Biochemist: How does a nanobody grip a surface made largely of threonine, alanine, serine and asparagine, with few large hydrophobic side chains to bury? That is the problem posed by this site on repeat 2 of Stf, the side tail fibre of bacteriophage lambda.

The target is: MATTVYKVLAQTGSSGSTGNGSATLTAVTNTNLYTVPSATSAILSTIIICNQASAAATYRIAIRPAGAAVATQHWIVYGATVAASDSTALTLGITLATTDVVTVYASAATMSFSLYGTELS

The starting nanobody is: EVQLVESGGGVVQPGGSLRLSCAASGSLASLDAVYWYRQAAGIERELIATINDDGETYYVDSVKGRFTISRDNSENTMYLQMNSLRAEDTGLYYCAAYRLTARSELYYWGQGTLVTVSS

The two are predicted to dock like this:
Amino acid sequence: MATTVYKVLAQTGSSGSTGNGSATLTAVTNTNLYTVPSATSAILSTIIICNQASAAATYRIAIRPAGAAVATQHWIVYGATVAASDSTALTLGITLATTDVVTVYASAATMSFSLYGTELS
Amino acid sequence: EVQLVESGGGVVQPGGSLRLSCAASGSLASLDAVYWYRQAAGIERELIATINDDGETYYVDSVKGRFTISRDNSENTMYLQMNSLRAEDTGLYYCAAYRLTARSELYYWGQGTLVTVSS
Repeated sequence: MATTVYKVLAQTGSSGSTGNGSATLTAVTNTNLYTVPSATSAILSTIIICNQASAAATYRIAIRPAGAAVATQHWIVYGATVAASDSTALTLGITLATTDVVTVYASAATMSFSLYGTELS
Repeated sequence: EVQLVESGGGVVQPGGSLRLSCAASGSLASLDAVYWYRQAAGIERELIATINDDGETYYVDSVKGRFTISRDNSENTMYLQMNSLRAEDTGLYYCAAYRLTARSELYYWGQGTLVTVSS
């Protein structure tokens, strides 16, 4: 029987994280945001990137099939800017299979990432 | 497995300098990032400096311009050069490392080295 759950899939920032496979954000470090649970598919609808600092910062987002080691083809964002005290949203329709990983990078510890979507199991 | 051992801590006067070293038992080049943390008494451990495998660095505002993180992959050693030390820099300094594998985030921690800044 298929089950569909709409929710916040994951969040990460410098003070903590929530979501399957997520890790606390460290600046200039590739940080896992979300791992699709076993026996599950996911649809990523929105990623929100918030910059809480008074200076601009940059971010990267990678999609890693089955958690494959980071490689150049995985990056869907590589160095986009969020202005000081501002946020940006990416409206997506990315479909993921079990164990696929969303990985993020922030140039500053003041950024946070929120991922919204649907899990189908 | 990577083991990290810090050295170079000690007592120094305000305005002085120290260089901390962190020796790794494995190749630093295989690590995605290396860090220095510090912990003052009664406070949670705070990240103060980061250098990643591309050489990009990050410093918290309280140490920016005074501290420099570096690594020497040929010596498997990470360094923290601390200049213009202040009393508030007193604490236990940890090196740490991070490796992102296919499905795992591996963290490695040293035991810490004590830095005391006092007149």

Structural biologist: Every structure here, and every verdict on whether binding rises, falls or holds, is computed rather than measured. Numbering runs sequentially along each chain, without an antibody scheme. All mutations are in the nanobody, and each mutant is built on the template, the best design so far.

Biochemist: What about aspartate 54 to glutamate with glutamate 105 to glutamine?

Structural biologist: Asp54 in CDR2 grazes target Tyr78, while Glu105 in CDR3 contacts target Ala23 and hydrogen-bonds to Asn32. Predicted binding is stronger, and this becomes the template. Glu54 forms a salt bridge with target Arg60 and a hydrogen bond to Tyr78, while Gln105 still holds the Asn32 backbone. Glu54's longer reach may help, though neither mutation is tested alone.

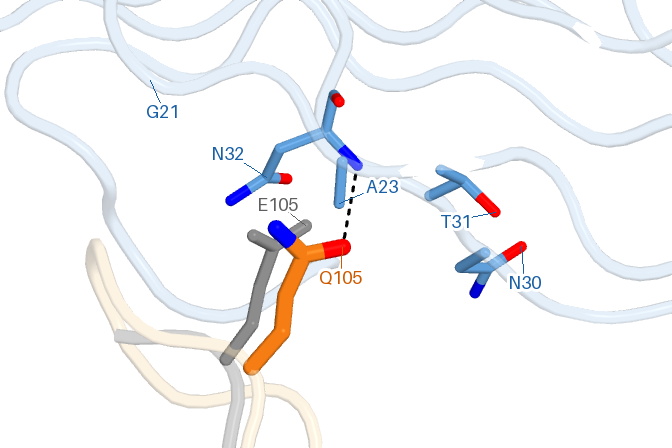
Glutamate 105 (gray) to glutamine (orange), with target residues including Ala23 and Asn32 in blue. Throughout, dashed lines are the polar contacts of just the one model drawn; only those that persist from model to model count as bonds in the text.

Biochemist: Alanine 33 to serine, tyrosine 98 to proline and tyrosine 107 to lysine?

Structural biologist: Ala33 in CDR1 brushes target Thr29. In CDR3, Tyr98 rests on that threonine and hydrogen-bonds to the Asn30 backbone, while Tyr107 has no steady partner. The mutant is computed to be strongly unfavorable. No reliable complex emerges, but proline removes both ring and hydroxyl and could distort the loop.

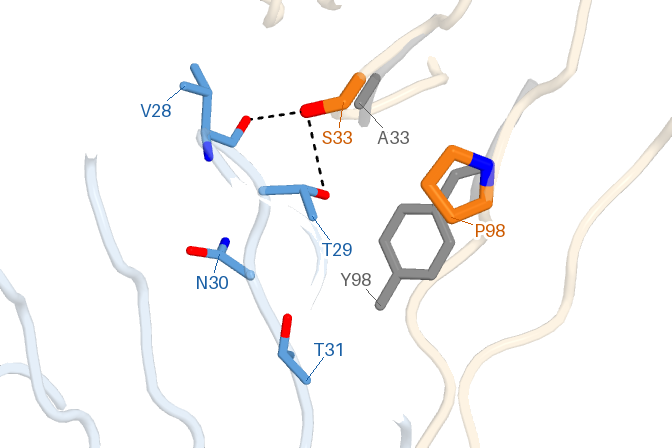
Alanine 33 to serine and tyrosine 98 to proline, near target Thr29 and Asn30.

Biochemist: And asparagine 52 to tyrosine with tyrosine 58 to valine?

Structural biologist: Both sit in CDR2. Asn52 hydrogen-bonds to the backbone of target Val28, and Tyr58 covers target Ala27, Val28, Ala108 and Ala109. Predicted binding is much weaker. The pose is uncertain, so crowding at 52 and lost coverage at 58 are only plausible causes.

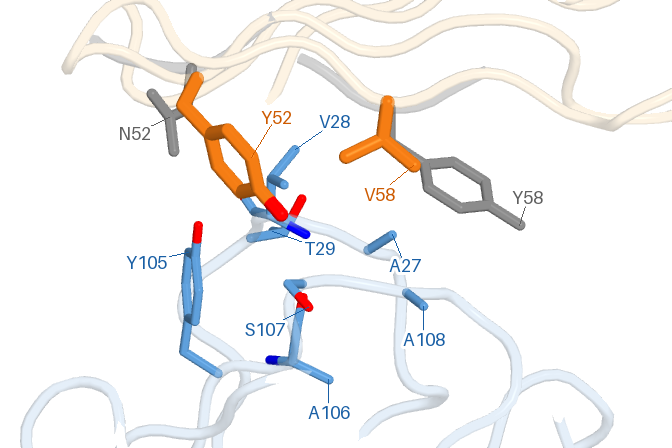
Asparagine 52 to tyrosine and tyrosine 58 to valine, overlaid on the template's pose near target Val28 and Ala108.

Biochemist: Threonine 57 to glutamate with tyrosine 58 to leucine?

Structural biologist: Thr57 skims target Val28, beside Tyr58's alanine-rich patch. The pair is predicted to be very harmful. Glu57 finds no partner, and Leu58 reaches only target Ala27 and Val28. Contacts shift elsewhere too, with hydrogen bonds to target Thr29 and Asn32 lost. Leucine probably cannot span two target loops as the ring does.

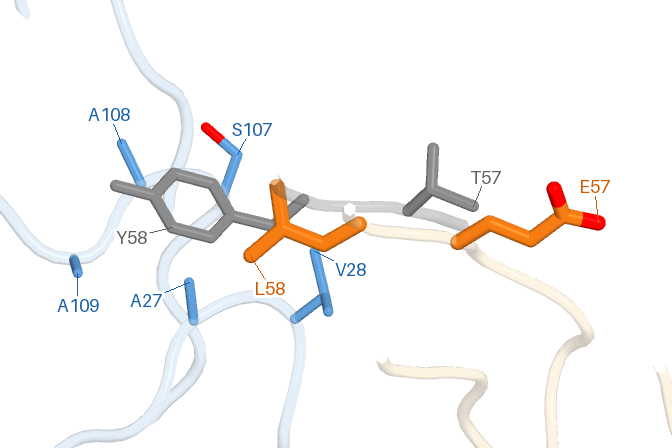
Threonine 57 to glutamate and tyrosine 58 to leucine, near target Ala27, Val28 and Ala108.

Biochemist: Tyrosine 58 to phenylalanine, tyrosine 98 to leucine and alanine 102 to tyrosine?

Structural biologist: The tyrosines cover the target's alanine patch and Thr29. Ala102 in CDR3 touches target Gly67, and its backbone hydrogen-bonds to Arg64. Predicted binding is far weaker. With no dependable pose and three mutations, I cannot tell whether Tyr58's hydroxyl matters.

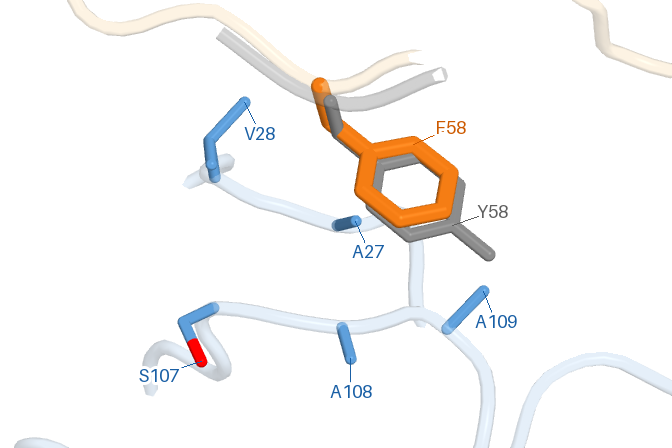
Tyrosine 58 to phenylalanine, near target Ala27, Ala108 and Ala109.

Biochemist: How about leucine 31 to methionine, alanine 102 to glycine and glutamine 105 to aspartate?

Structural biologist: Leu31 in CDR1 has no regular contact, Ala102 meets target Arg64 and Gly67, and Gln105 holds target Asn32. This is computed to be unfavorable. Met31 remains unengaged, Gly102 keeps only the Arg64 bond, and Asp105 hardly reaches Asn32. Aspartate may be too short for that hydrogen bond.

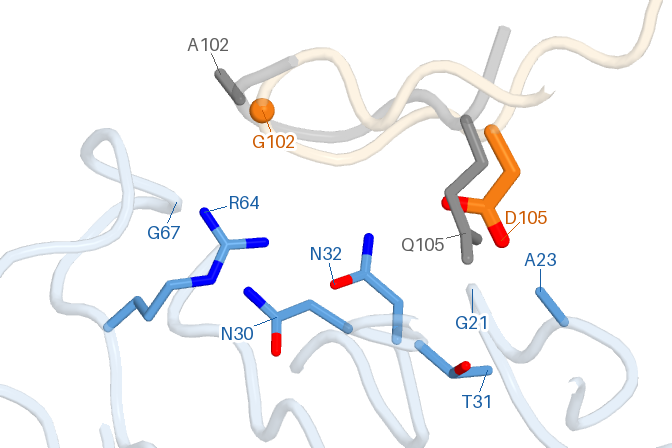
Alanine 102 to glycine and glutamine 105 to aspartate, near target Asn32 and Arg64.

Biochemist: Tyrosine 35 to glutamine with threonine 57 to aspartate?

Structural biologist: Tyr35 in CDR1 lies against target Thr26 and hydrogen-bonds to Thr29, while Thr57 grazes target Val28. The pair is predicted to be harmless, without gain, so the template stays. Gln35 hydrogen-bonds to Thr26, and Asp57 remains peripheral. The new bond may partly offset contacts lost elsewhere with target Val28, Asn32 and Arg60.

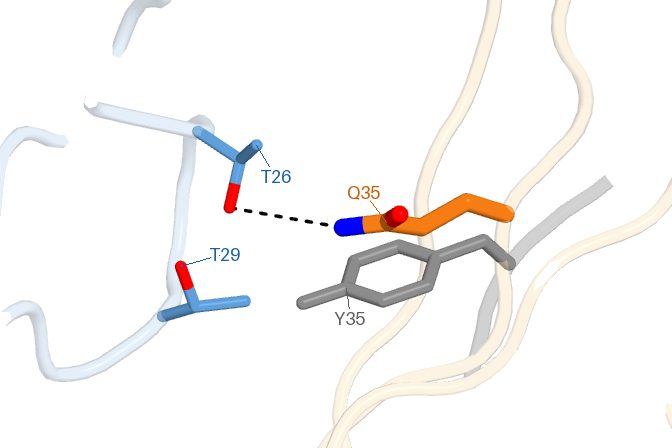
Tyrosine 35 to glutamine, beside target Thr26 and Thr29.

Biochemist: Aspartate 32 to glutamate, tyrosine 98 to leucine and glutamine 105 to glutamate?

Structural biologist: Asp32 in CDR1 lacks a steady partner, Tyr98 engages target Thr29 and Asn30, and Gln105 holds target Asn32. The mutant is predicted to be very harmful and has no trustworthy pose. I suspect Tyr98, since every mutant so far lacking its ring fares similarly.

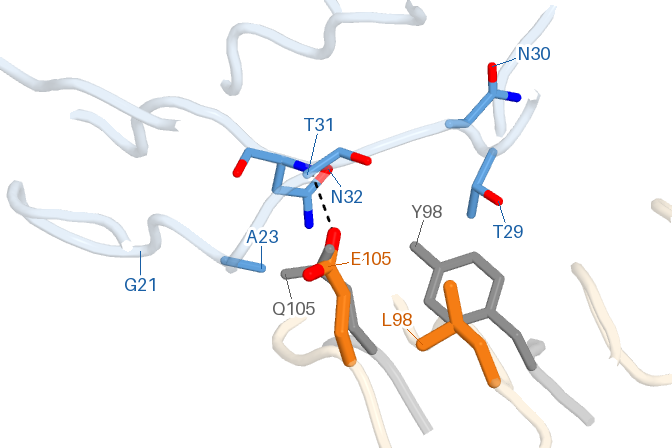
Tyrosine 98 to leucine and glutamine 105 to glutamate, near target Thr29, Asn30 and Asn32.

Biochemist: What of threonine 57 to valine, leucine 100 to phenylalanine and alanine 102 to lysine?

Structural biologist: Thr57 brushes target Val28, Leu100 in CDR3 leans on target Asn30, and Ala102 meets target Arg64 and Gly67. Predicted binding is weaker. Val57 stays marginal and Phe100 adds target Asn32 and Thr103, but Lys102 loses Gly67 and Glu54 loses its salt bridge. Lysine's positive charge may sit poorly near Arg64.

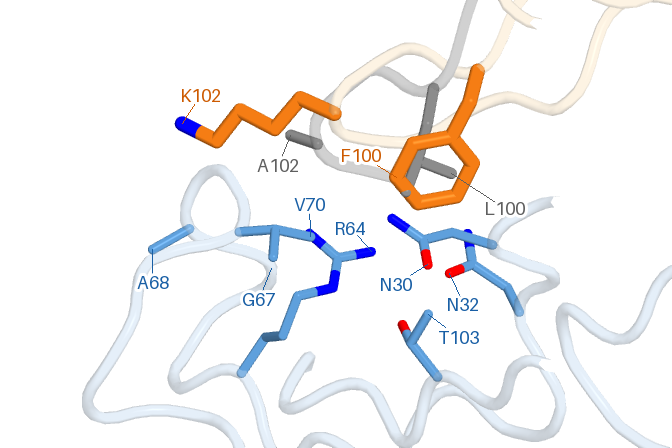
Leucine 100 to phenylalanine and alanine 102 to lysine, near target Asn30, Arg64 and Thr103.

Biochemist: Glutamate 56 to aspartate with glutamine 105 to glutamate?

Structural biologist: Glu56 in CDR2 touches target Val28, pairs with Arg60 and hydrogen-bonds to target Tyr105. The nanobody's Gln105 holds target Asn32. Predicted binding is about unchanged, and the template stays. Asp56 loses only the salt bridge, and Glu105 keeps the Asn32 contacts, suggesting that both positions tolerate these close relatives.

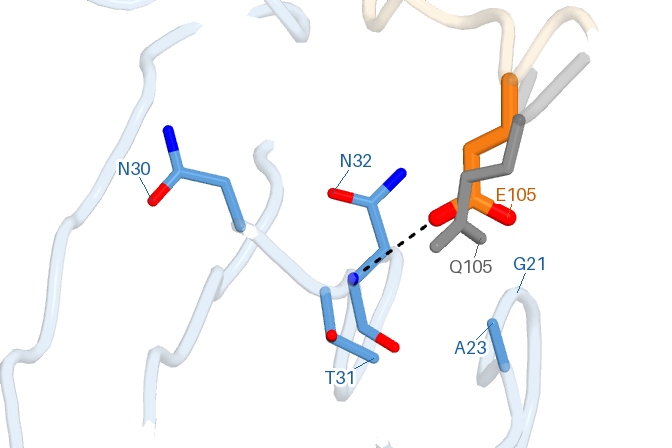
Glutamine 105 to glutamate, near target Ala23 and Asn32.

Biochemist: Alanine 102 to tryptophan with glutamine 105 to serine?

Structural biologist: Ala102 contacts target Arg64 and Gly67, and Gln105 target Asn32. This pair is computed to be highly unfavorable. Trp102 hydrogen-bonds to the backbone of target Ala66 but gives up Arg64, Ser105 loses Asn32, and the nanobody's Arg103 leaves target Thr99. Bulk at one position and short reach at the other may unseat CDR3.

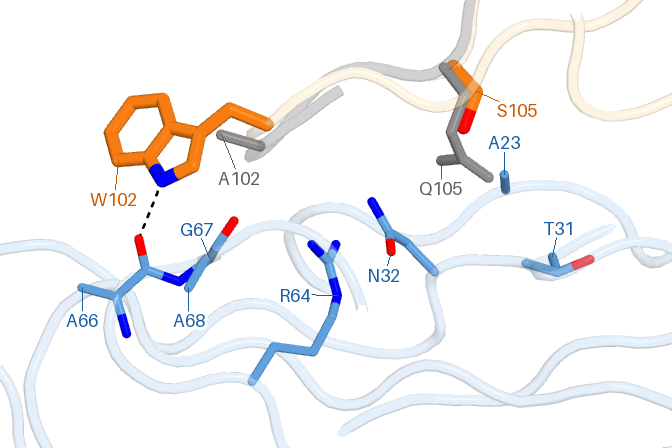
Alanine 102 to tryptophan and glutamine 105 to serine, near target Asn32, Arg64 and Ala66.

Biochemist: And glutamate 56 to aspartate, alanine 102 to glycine and glutamine 105 to arginine?

Structural biologist: On the target, Glu56 engages Val28, Arg60 and Tyr105, Ala102 meets Arg64 and Gly67, and Gln105 holds Asn32. The combination is predicted to be harmful. Asp56 keeps all three partners and Gly102 keeps Arg64, but Arg105 trades Asn32 for target Ala23. That lost hydrogen bond is a likely cost.

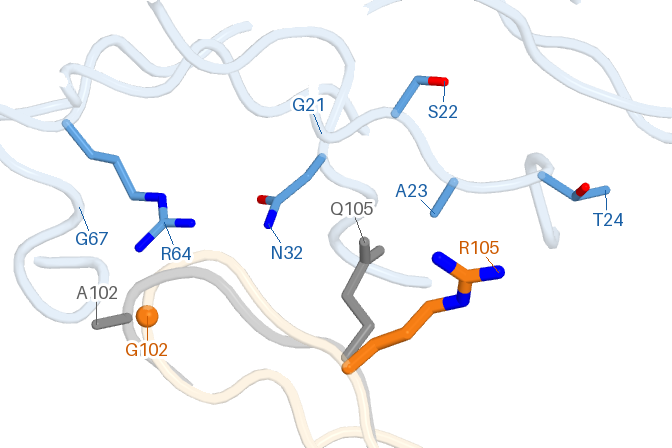
Alanine 102 to glycine and glutamine 105 to arginine, near target Ala23, Asn32 and Arg64.

Biochemist: Tyrosine 58 to serine with tyrosine 98 to phenylalanine?

Structural biologist: Tyr58 spans the target's alanine patch, and Tyr98 engages target Thr29 and Asn30. Predicted binding is weaker. Ser58 touches only target Val28, while Phe98 stays on Thr29 without the Asn30 bond. Either loss could matter, though the surviving ring may explain why the drop is milder than in mutants carrying Leu98 or Pro98.

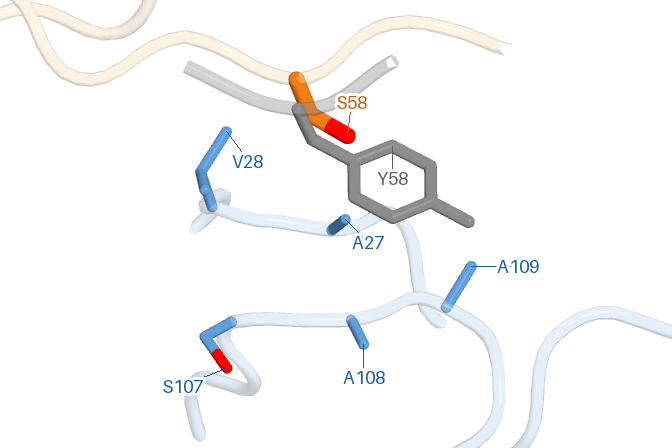
Tyrosine 58 to serine, near target Val28, Ala108 and Ala109.

Biochemist: Threonine 101 to tyrosine with alanine 102 to threonine?

Structural biologist: Thr101 in CDR3 just reaches target Arg64, and Ala102 contacts both Arg64 and Gly67. The mutant is computed to be unfavorable. Tyr101 makes only glancing contacts, Thr102 keeps Arg64 but loses Gly67, and Gln105 loses its bond to target Asn32. The added bulk perhaps shifts the loop.

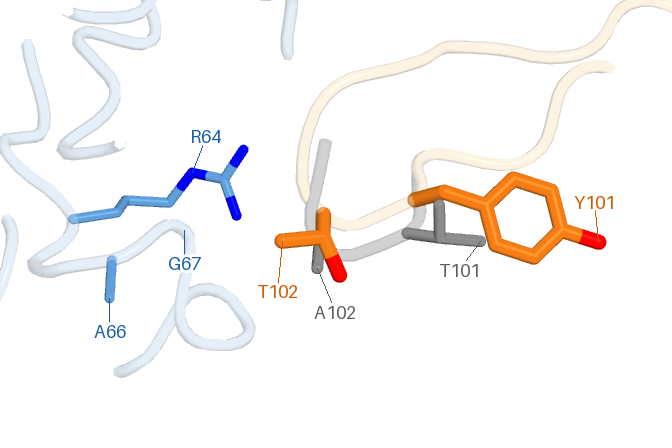
Threonine 101 to tyrosine and alanine 102 to threonine, near target Arg64 and Gly67.

Biochemist: How about glutamate 56 to tyrosine with alanine 102 to glycine?

Structural biologist: Glu56 engages target Val28, Arg60 and Tyr105, and Ala102 meets target Arg64 and Gly67. The pair is predicted to be helpful and becomes the template. Tyr56 keeps only Val28 and Gly102 only Arg64. However, Asn52 now also presses against Val28, and Arg103 gains contact with target Val101 and a backbone hydrogen bond to Asn32. Glycine may let CDR3 settle, a benefit possibly masked earlier by the accompanying mutations at 105, but its effect is not isolated.

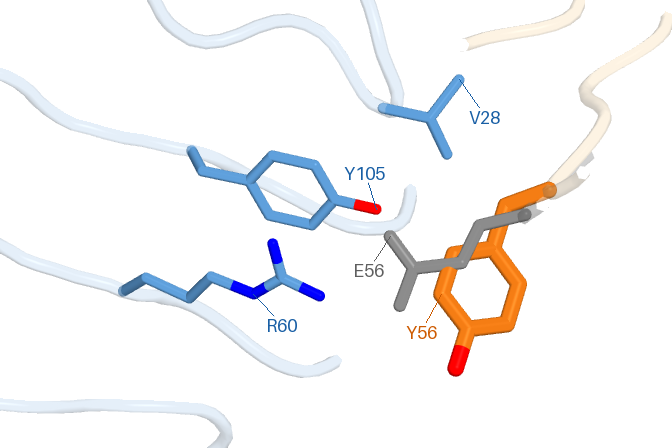
Glutamate 56 to tyrosine, beside target Val28, Arg60 and Tyr105.

Biochemist: Leucine 100 to serine with tyrosine 107 to valine?

Structural biologist: Leu100 rests on target Asn30, and Tyr107 now grazes target Ala23. Predicted binding is much weaker. Neither replacement keeps a steady contact, and Gln105 loses this template's hydrogen bond to the backbone of target Gly21. The larger side chains probably supply packing and support CDR3's shape.

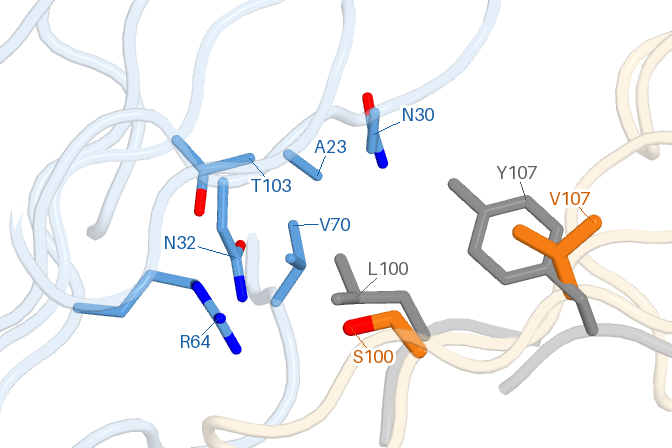
Leucine 100 to serine and tyrosine 107 to valine, near target Ala23 and Asn30.

Biochemist: Threonine 50 to serine, tyrosine 56 to glutamate and threonine 101 to valine?

Structural biologist: Thr50 and Tyr56 in CDR2 both lie against target Val28, while Thr101 now has no steady partner. This is computed to be favorable and becomes the template. Glu56 recovers target Arg60 and Tyr105, Ser50 makes only light contacts, Val101 has no lasting ones, and framework Leu47 meets target Thr26. The restored polar bonds plausibly contribute, though the three effects cannot be separated.

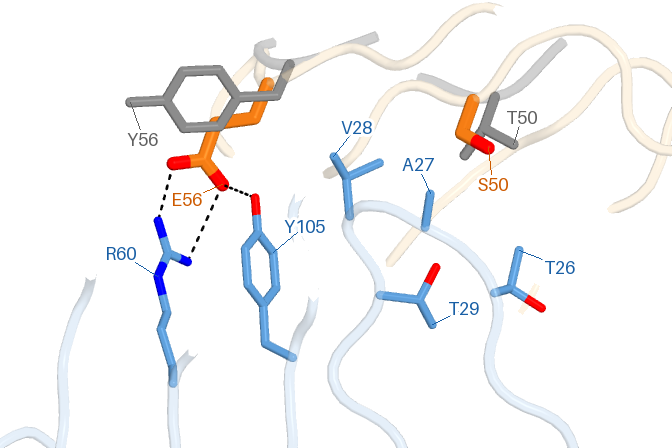
Threonine 50 to serine and tyrosine 56 to glutamate, near target Val28, Arg60 and Tyr105.

Biochemist: Which design is best overall?

Structural biologist: That one, with predicted binding far stronger than the start's and a confidently modelled interface. It carries forward Ser50, Glu54, Val101, Gly102 and Gln105.

Its sequence is: EVQLVESGGGVVQPGGSLRLSCAASGSLASLDAVYWYRQAAGIERELIASINDEGETYYVDSVKGRFTISRDNSENTMYLQMNSLRAEDTGLYYCAAYRLVGRSQLYYWGQGTLVTVSS

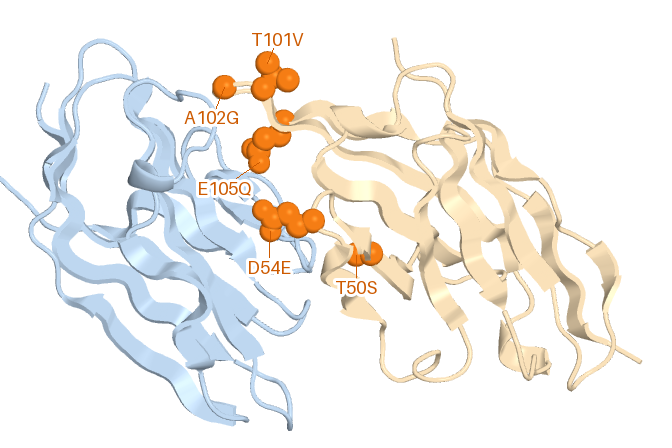
The final complex, with the target pale blue, the nanobody pale orange and side chains differing from the start as orange spheres.

Biochemist: So what does this target want from a binder?

Structural biologist: The predictions favor broad side chains laid over its small residues, together with hydrogen bonds to its backbone. Tyr58 covers the target's alanine patch, Tyr98 and Leu100 cover target Thr29 and Asn30, and Asn52 bonds to the backbone of target Val28. Tyr35 meets target Thr26 and Thr29, though glutamine appears tolerable there. Glutamate at 56 suits target Arg60 and Tyr105 without being essential.

In CDR3, they favor a tiny residue at 102 whose backbone meets target Arg64, Arg103 lying across target Thr35, Thr99 and Val101, and glutamine or glutamate at 105 reaching target Asn32. They disfavor losing the rings at 58 and 98, adding bulk at 102, shortening 105 or placing arginine there, and shrinking 100 and 107 together. Because every mutant combines mutations, each preference remains an inference.